# Minibinder substitutions against a Sphingomonas DUF4174 protein

The binder covers a surface made largely of loops on a DUF4174 domain-containing protein from Sphingomonas. This surface presents a tryptophan beside a histidine, several basic side chains, and a nonpolar patch of methionine and proline.

Target sequence: MPPAPPATATAPASVAAMRWHKRVLLISASDADDPRLVEQRGMLQAWRTGAEDRDLVVIEILGERVIGAGDGAGALRRRYRLPASGFGVALVGKDGGVKLRRSRPVDAAMLAETIDAMPMRRAGGR

Starting binder, 85 residues: SKSFEERAELFYYILIAPEKVEKKKIKKAINSFPEKNIKLFLELIPELSPSEKQIKRLKKYLKKNDKKVYKKFKKLLKIAKEYYQ

The two are predicted to dock like this:
């Protein structure tokens, strides 16, 4: 049996810890009032079942705050090459690689098309 | 089966401290994933959830200590990354 995760598993997971299990959509904005963030949230809310079916989790980086993961904002922006200011979105595959990067909101059709072209999806997996 | 669990336990120790595992055991473990056992390797990956740091450490160790096994591990990893997009 592989060892269990450390006792600190109750803390918010890092994006790195999601590797091999989840796809991650990282949304970076300067603050919570960015109209592009509001637009992106609406698109994702309307597509909640589609995201869940694809093991997609959404992480928001708002200024120095991170919602949905335990990572620091600067570390995530550096790791995934998100802008220090302004709006950016990155789709991270289960392999930990960036599959899509945009400076404007990404709609559900683009996300679904990108994910559904992946070999696991074409083979009938999640 | 005990075979999957035993493989997972051994590979976990290979990932965290390859220098503390007998080189012969590392070679056998990695070479045990031929084409017909690739499904087992793919199942192992989410079970162990290897970190980028663990993978880099193992690659560095293998490159220094057994280039043939290093090349085999790289091929397995490429297959896993292509599958788990």
């Amino acid at each position: 049996m592989p060892p269990a995760p450390p006792a600190t598993a109750t803390a918010p997971a890092s994006v790195a810890a999601m590797r091999w299990h989840k796809r991650v959509l990282l949304i970076s904005a300067s603050d919570a009032d960015d109209p592009r963030l509001v637009e992106q949230r609406g698109m994702l809310q309307a597509w909640r079942t589609g995201a869940e079916d694809r093991d997609l989790v959404v992480i928001e980086i708002l200024g120095e705050r991170v919602i949905g993961a335990g990572d620091g904002a600067g570390a995530l922006r550096r790791r995934y090459r998100l802008p220090a200011s302004g709006f950016g979105v990155a789709l991270v595959g289960k392999d930990g690689g960036v599959k899509l990067r945009r400076s404007r909101p990404v709609d559900a059709a683009m996300l679904a098309e990108t994910i559904d072209a992946m070999p696991m999806r074409r083979a009938g997996g999640r | 089966s005990k075979s999957f669990e035993e493989r997972a336990e051994l590979f976990y120790y290979i990932l965290i401290a390859p220098e503390k595992v007998e080189k012969k055991k590392i070679k056998k473990a990695i070479n045990s994933f031929p084409e017909k056992n690739i499904k087992l390797f793919l199942e192992l990956i989410p079970e162990l959830s290897p970190s980028e740091k663990q993978i880099k450490r193992l690659k560095k160790y293998l490159k220094k200590n057994d280039k043939k096994v290093y090349k085999k591990f790289k091929k397995l990893l490429k297959i896993a990354k292509e599958y788990y997009q």

All structures and binding outcomes here are computed, not measured. Each step makes one substitution in the template, meaning the best design so far.

## Step 1: P46N

Put simply, P46N is predicted to make the binder stick far less tightly. Binder Pro46, in helix 3, makes a backbone hydrogen bond to target His21. Asparagine lacks the ring that restrains this backbone, which may matter, but the new complex is too uncertain to interpret.

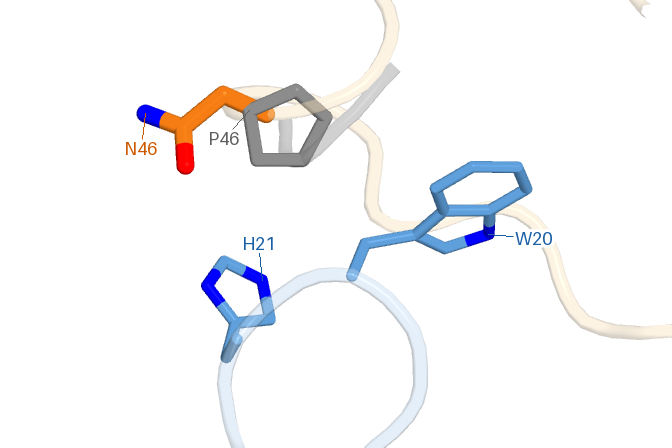
P46N beside target Trp20 and His21, with the old side chain gray, the new one orange and target residues blue. Each close-up shows one of several predicted models, with close polar atoms joined by dashes; the text goes by what most predictions agree on, which may be fewer bonds.

## Step 2: P50W

Per the model, P50W probably lowers affinity sharply. Binder Pro50 lies in a loop, resting against target Trp20 and hydrogen bonding to it through the backbone. The variant cannot be placed reliably; tryptophan may lack the shape and backbone restraint this site needs.

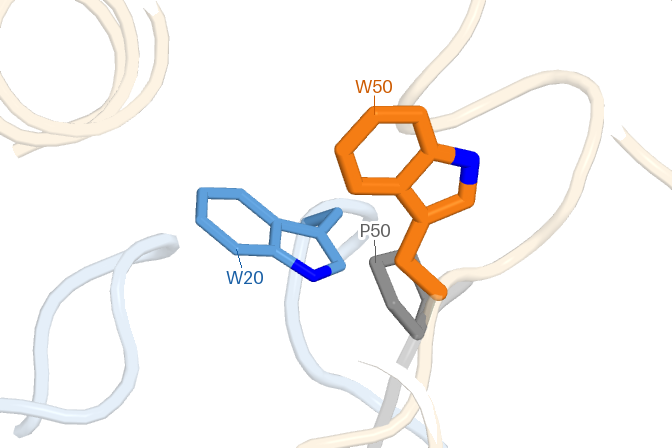
P50W with target Trp20.

## Step 3: P46E

Following P46E, predicted binding is greatly reduced. No dependable arrangement emerges, so the fate of the bond to target His21 is unknown. A neutral and an acidic replacement both fare badly, suggesting that the cost comes from losing proline.

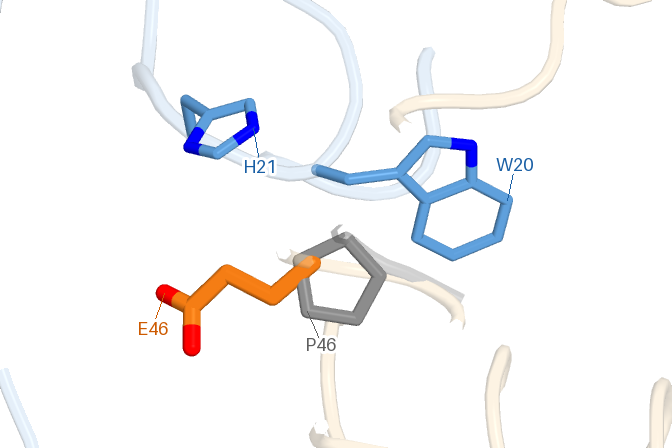
P46E with target Trp20 and His21.

## Step 4: E5D

With E5D, computed affinity is about maintained. Neither glutamate nor the shorter aspartate at this helix 1 position keeps a lasting contact with the target. The starting design remains the template.

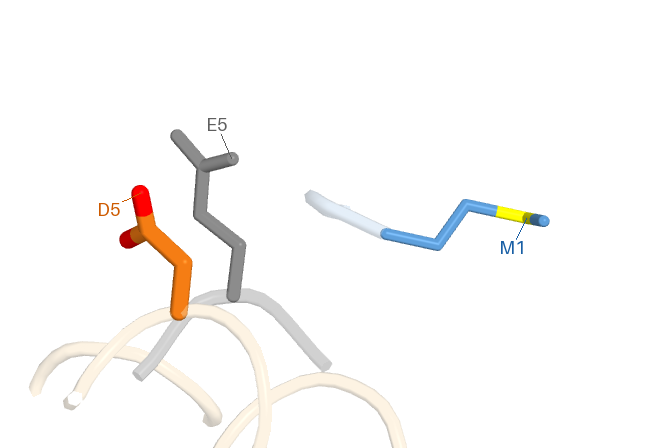
E5D with target Met1.

## Step 5: E47I

E47I likely makes a tighter binder in the model, and it enters the template. Neither side chain at this helix 3 position touches the target consistently, and binder Ser49 loses its hydrogen bond to target His21. The contacts do not explain the gain.

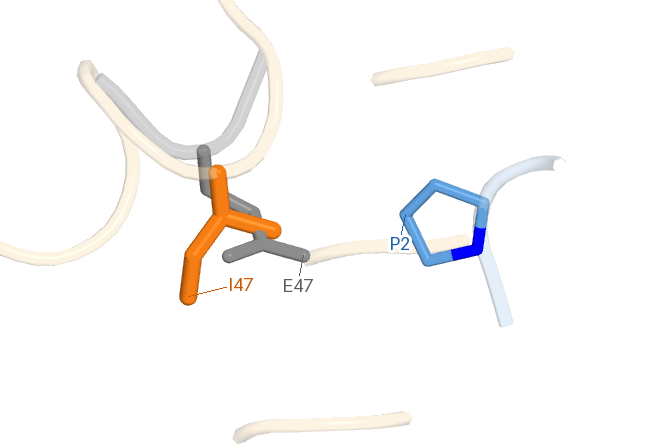
E47I with target Pro2.

## Step 6: Y83W

In short, Y83W is predicted to make the binder stick more tightly. Binder Tyr83, in helix 5, touches only target Met120, whereas Trp83 spreads across Pro119, Met120 and Ala123. The larger ring plausibly buries more of this nonpolar helical patch, outweighing the contact that binder Gln85 loses with Pro119. The template now carries E47I/Y83W.

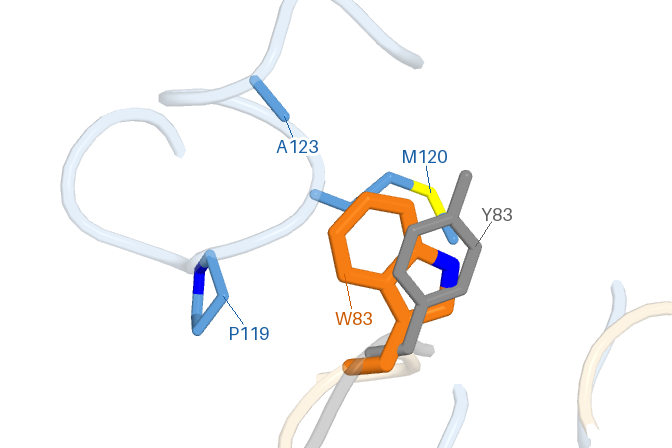
Y83W with target Pro119, Met120 and Ala123.

## Step 7: P46S

According to the model, P46S probably lowers affinity. Binder Ser46 keeps the backbone hydrogen bond to target His21, and binder Lys81 gains contact with target Trp20. Since the bond survives, proline's advantage may lie in its rigidity. The template keeps Pro46.

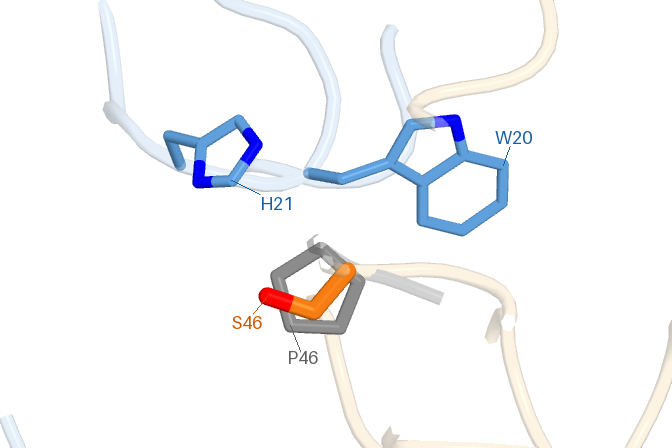
P46S with target Trp20 and His21.

## Step 8: E82I

After E82I, predicted binding is essentially unaltered, and the template stands. Glutamate and isoleucine alike only graze target Pro119. Although this position adjoins binder Trp83, it seems too peripheral for a nonpolar side chain to add much.

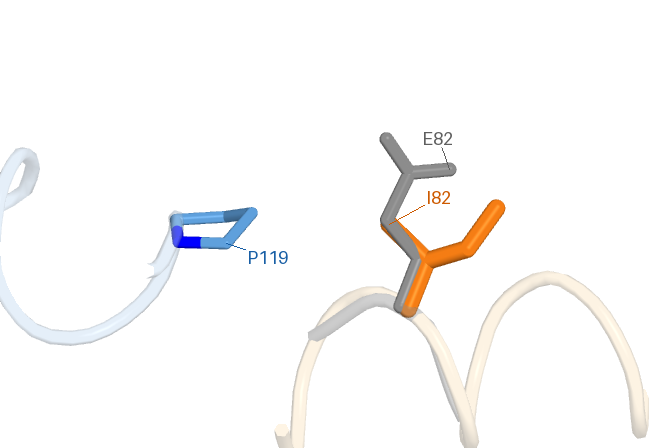
E82I with target Pro119.

## Step 9: Q85E

With Q85E, computed affinity worsens. Gln85, the binder's last residue, makes a backbone hydrogen bond to target Arg23 and lies against Lys99 and Met118. Glu85 keeps that packing and adds a salt bridge to target Lys99, a backbone bond to Lys94 and contact with Pro119. However, the Arg23 bond disappears, and binder Glu9 leaves target Met1.

The new salt bridge may not repay the lost bond and the cost of drawing a charged group out of water. Glutamine is retained.

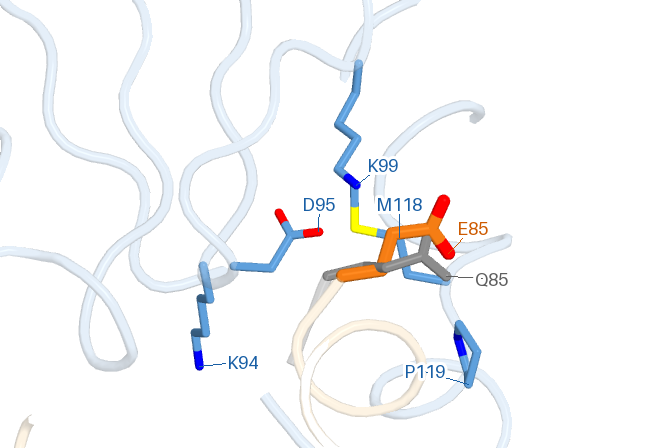
Q85E with target Lys94, Asp95, Lys99, Met118 and Pro119.

## Step 10: I55F

I55F is expected to give a looser binder than the template and is set aside. Binder Ile55, in helix 4, just brushes target Arg19 and Trp20, while Phe55 presses against Trp20. Binder Glu52 switches its salt bridge from target Arg79 to Arg19, and binder Glu9 loses target Met1. The bulkier ring may gain its contact by shifting its neighbors out of better positions.

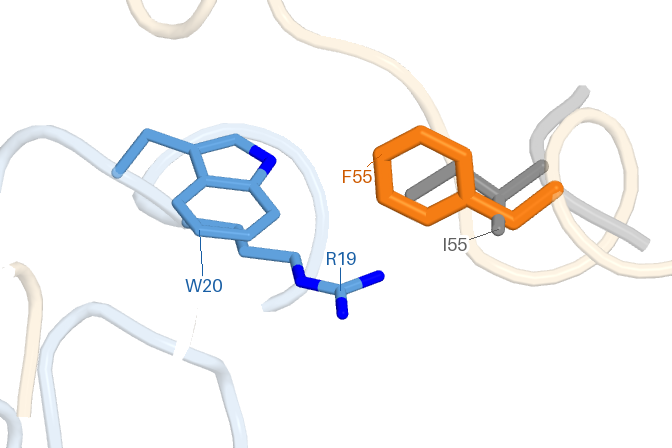
I55F with target Arg19 and Trp20.

## Step 11: Y12W

Put simply, Y12W leaves the modelled binder sticking about as before. Either aromatic ring at this helix 1 position rests on target Pro3, so the larger one finds no new partner. The template is unchanged.

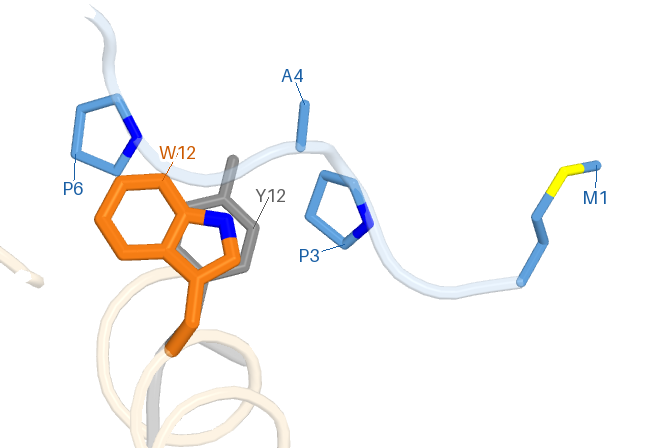
Y12W with target Met1, Pro3, Ala4 and Pro6.

## Step 12: K81R

Per the model, K81R probably does not alter affinity. Binder Lys81, in helix 5, lies against target Asp95 and close to the similarly charged Arg19. Arginine adds a hydrogen bond to the Asp95 backbone but keeps a positive charge beside Arg19, and binder Glu9 loses contact with target Met1. The template retains lysine.

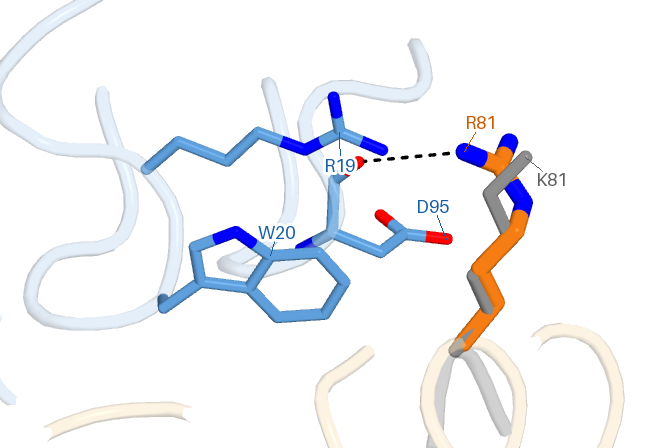
K81R with target Arg19, Trp20 and Asp95.

## Step 13: P50D

Following P50D, predicted binding drops steeply, so Pro50 stays. Aspartate loses both the packing and the backbone bond with target Trp20, and only skims target Ala16 and Ala17.

The interface also rearranges. Binder Pro46 and Ile55 now meet target Trp20, and binder Glu52 meets Arg19, while binder Glu9, Tyr12 and Trp83 lose target Met1, Pro3 and Pro119, respectively. Together with P50W, this suggests that proline's fit against Trp20 helps position the whole binder.

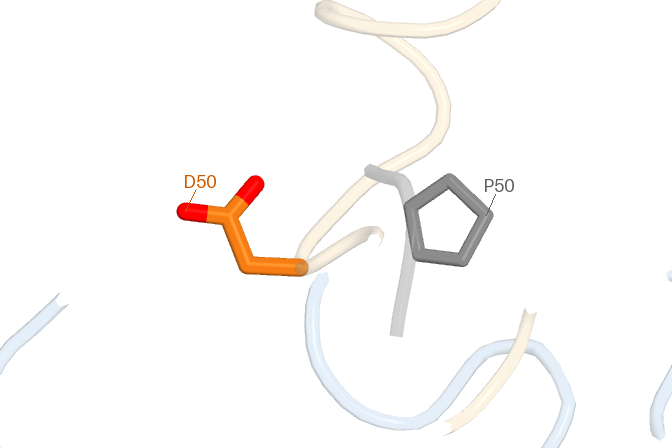
P50D, with the previous binder superimposed on the new pose.

## Step 14: Y12A

With Y12A, computed affinity is roughly maintained, and the template stays as it is. Alanine gives up the contact with target Pro3, and binder Glu9 leaves target Met1. Since neither enlarging nor trimming this side chain matters much, the target's N-terminal tail appears to contribute little.

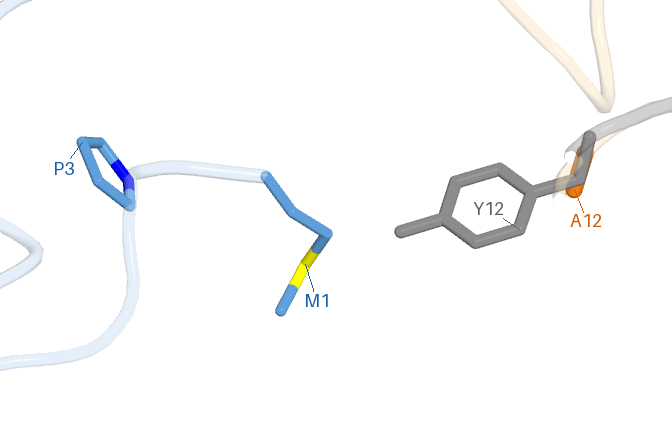
Y12A with target Met1 and Pro3.

## Step 15: Y84H

Y84H likely makes a looser binder in the model and is not adopted. Binder Tyr84, in the terminal loop, nestles against target Trp20, Lys94 and Met120, with backbone-to-backbone hydrogen bonds to Lys94 and Asp95. Histidine loses both Lys94 interactions, although binder Gln85 gains a hydrogen bond to target Lys99. The smaller, more polar ring probably fills this site less well.

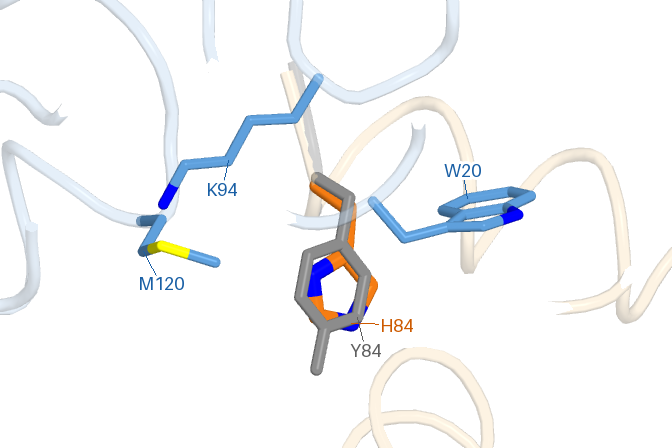
Y84H with target Trp20, Lys94 and Met120.

## Step 16: P46N

In short, P46N on the E47I/Y83W template is predicted to make the binder stick less tightly, and it is dropped. This time Asn46 can be placed, and it keeps the backbone bond to target His21. Binder Lys81 gains contact with target Trp20, while binder Glu9 loses target Met1. As with serine, the bond alone apparently cannot stand in for proline.

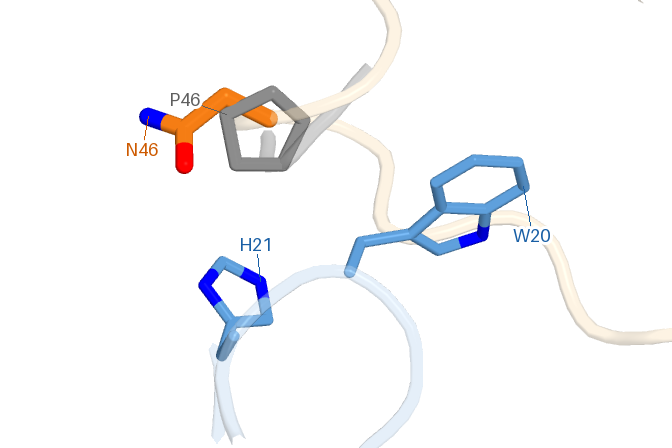
P46N with target Trp20 and His21.

## Final design: E47I/Y83W

The best design carries E47I/Y83W. Its interface is modelled with confidence, and its predicted binding is far better than that of the starting design.

Final sequence: SKSFEERAELFYYILIAPEKVEKKKIKKAINSFPEKNIKLFLELIPILSPSEKQIKRLKKYLKKNDKKVYKKFKKLLKIAKEWYQ

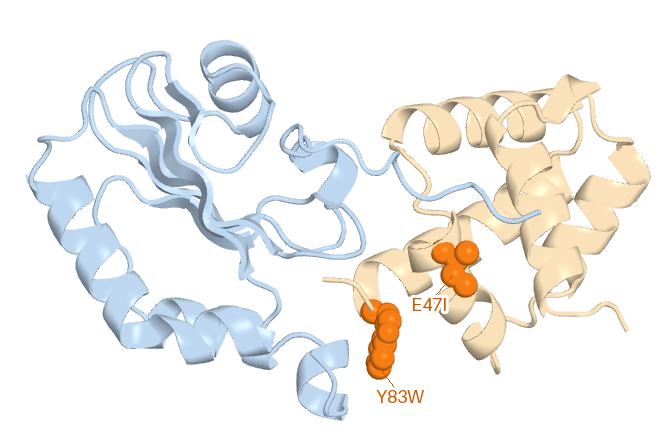
The final complex, with the target pale blue, the binder pale orange and the substituted Ile47 and Trp83 side chains as orange spheres.

## What this target wants from a binder

The predictions favor a binder that surrounds target Trp20 and His21. Binder Pro46 and Pro50 outperform every replacement tried, and Tyr84 spans target Trp20, Lys94 and Met120 better than histidine does. In the final model, binder Ile45 also touches Trp20, Ser49 again bonds to His21, and Glu52 pairs with target Arg79, though none of these three is tested by substitution.

On the target's nonpolar patch of Pro119, Met120 and Ala123, the predictions prefer the broad ring of binder Trp83. They also favor neutral glutamine over glutamate at binder position 85, and isoleucine over glutamate at 47, the latter for no evident structural reason. Binder positions 5, 12, 81 and 82 tolerate the substitutions tried without benefiting.

The predictions argue against replacing either interface proline, putting a smaller polar ring at binder position 84, adding a negative charge at 85, or adding aromatic bulk at 55. An extra hydrogen bond or salt bridge does not by itself improve predicted affinity, so each new contact has to be weighed against those it displaces.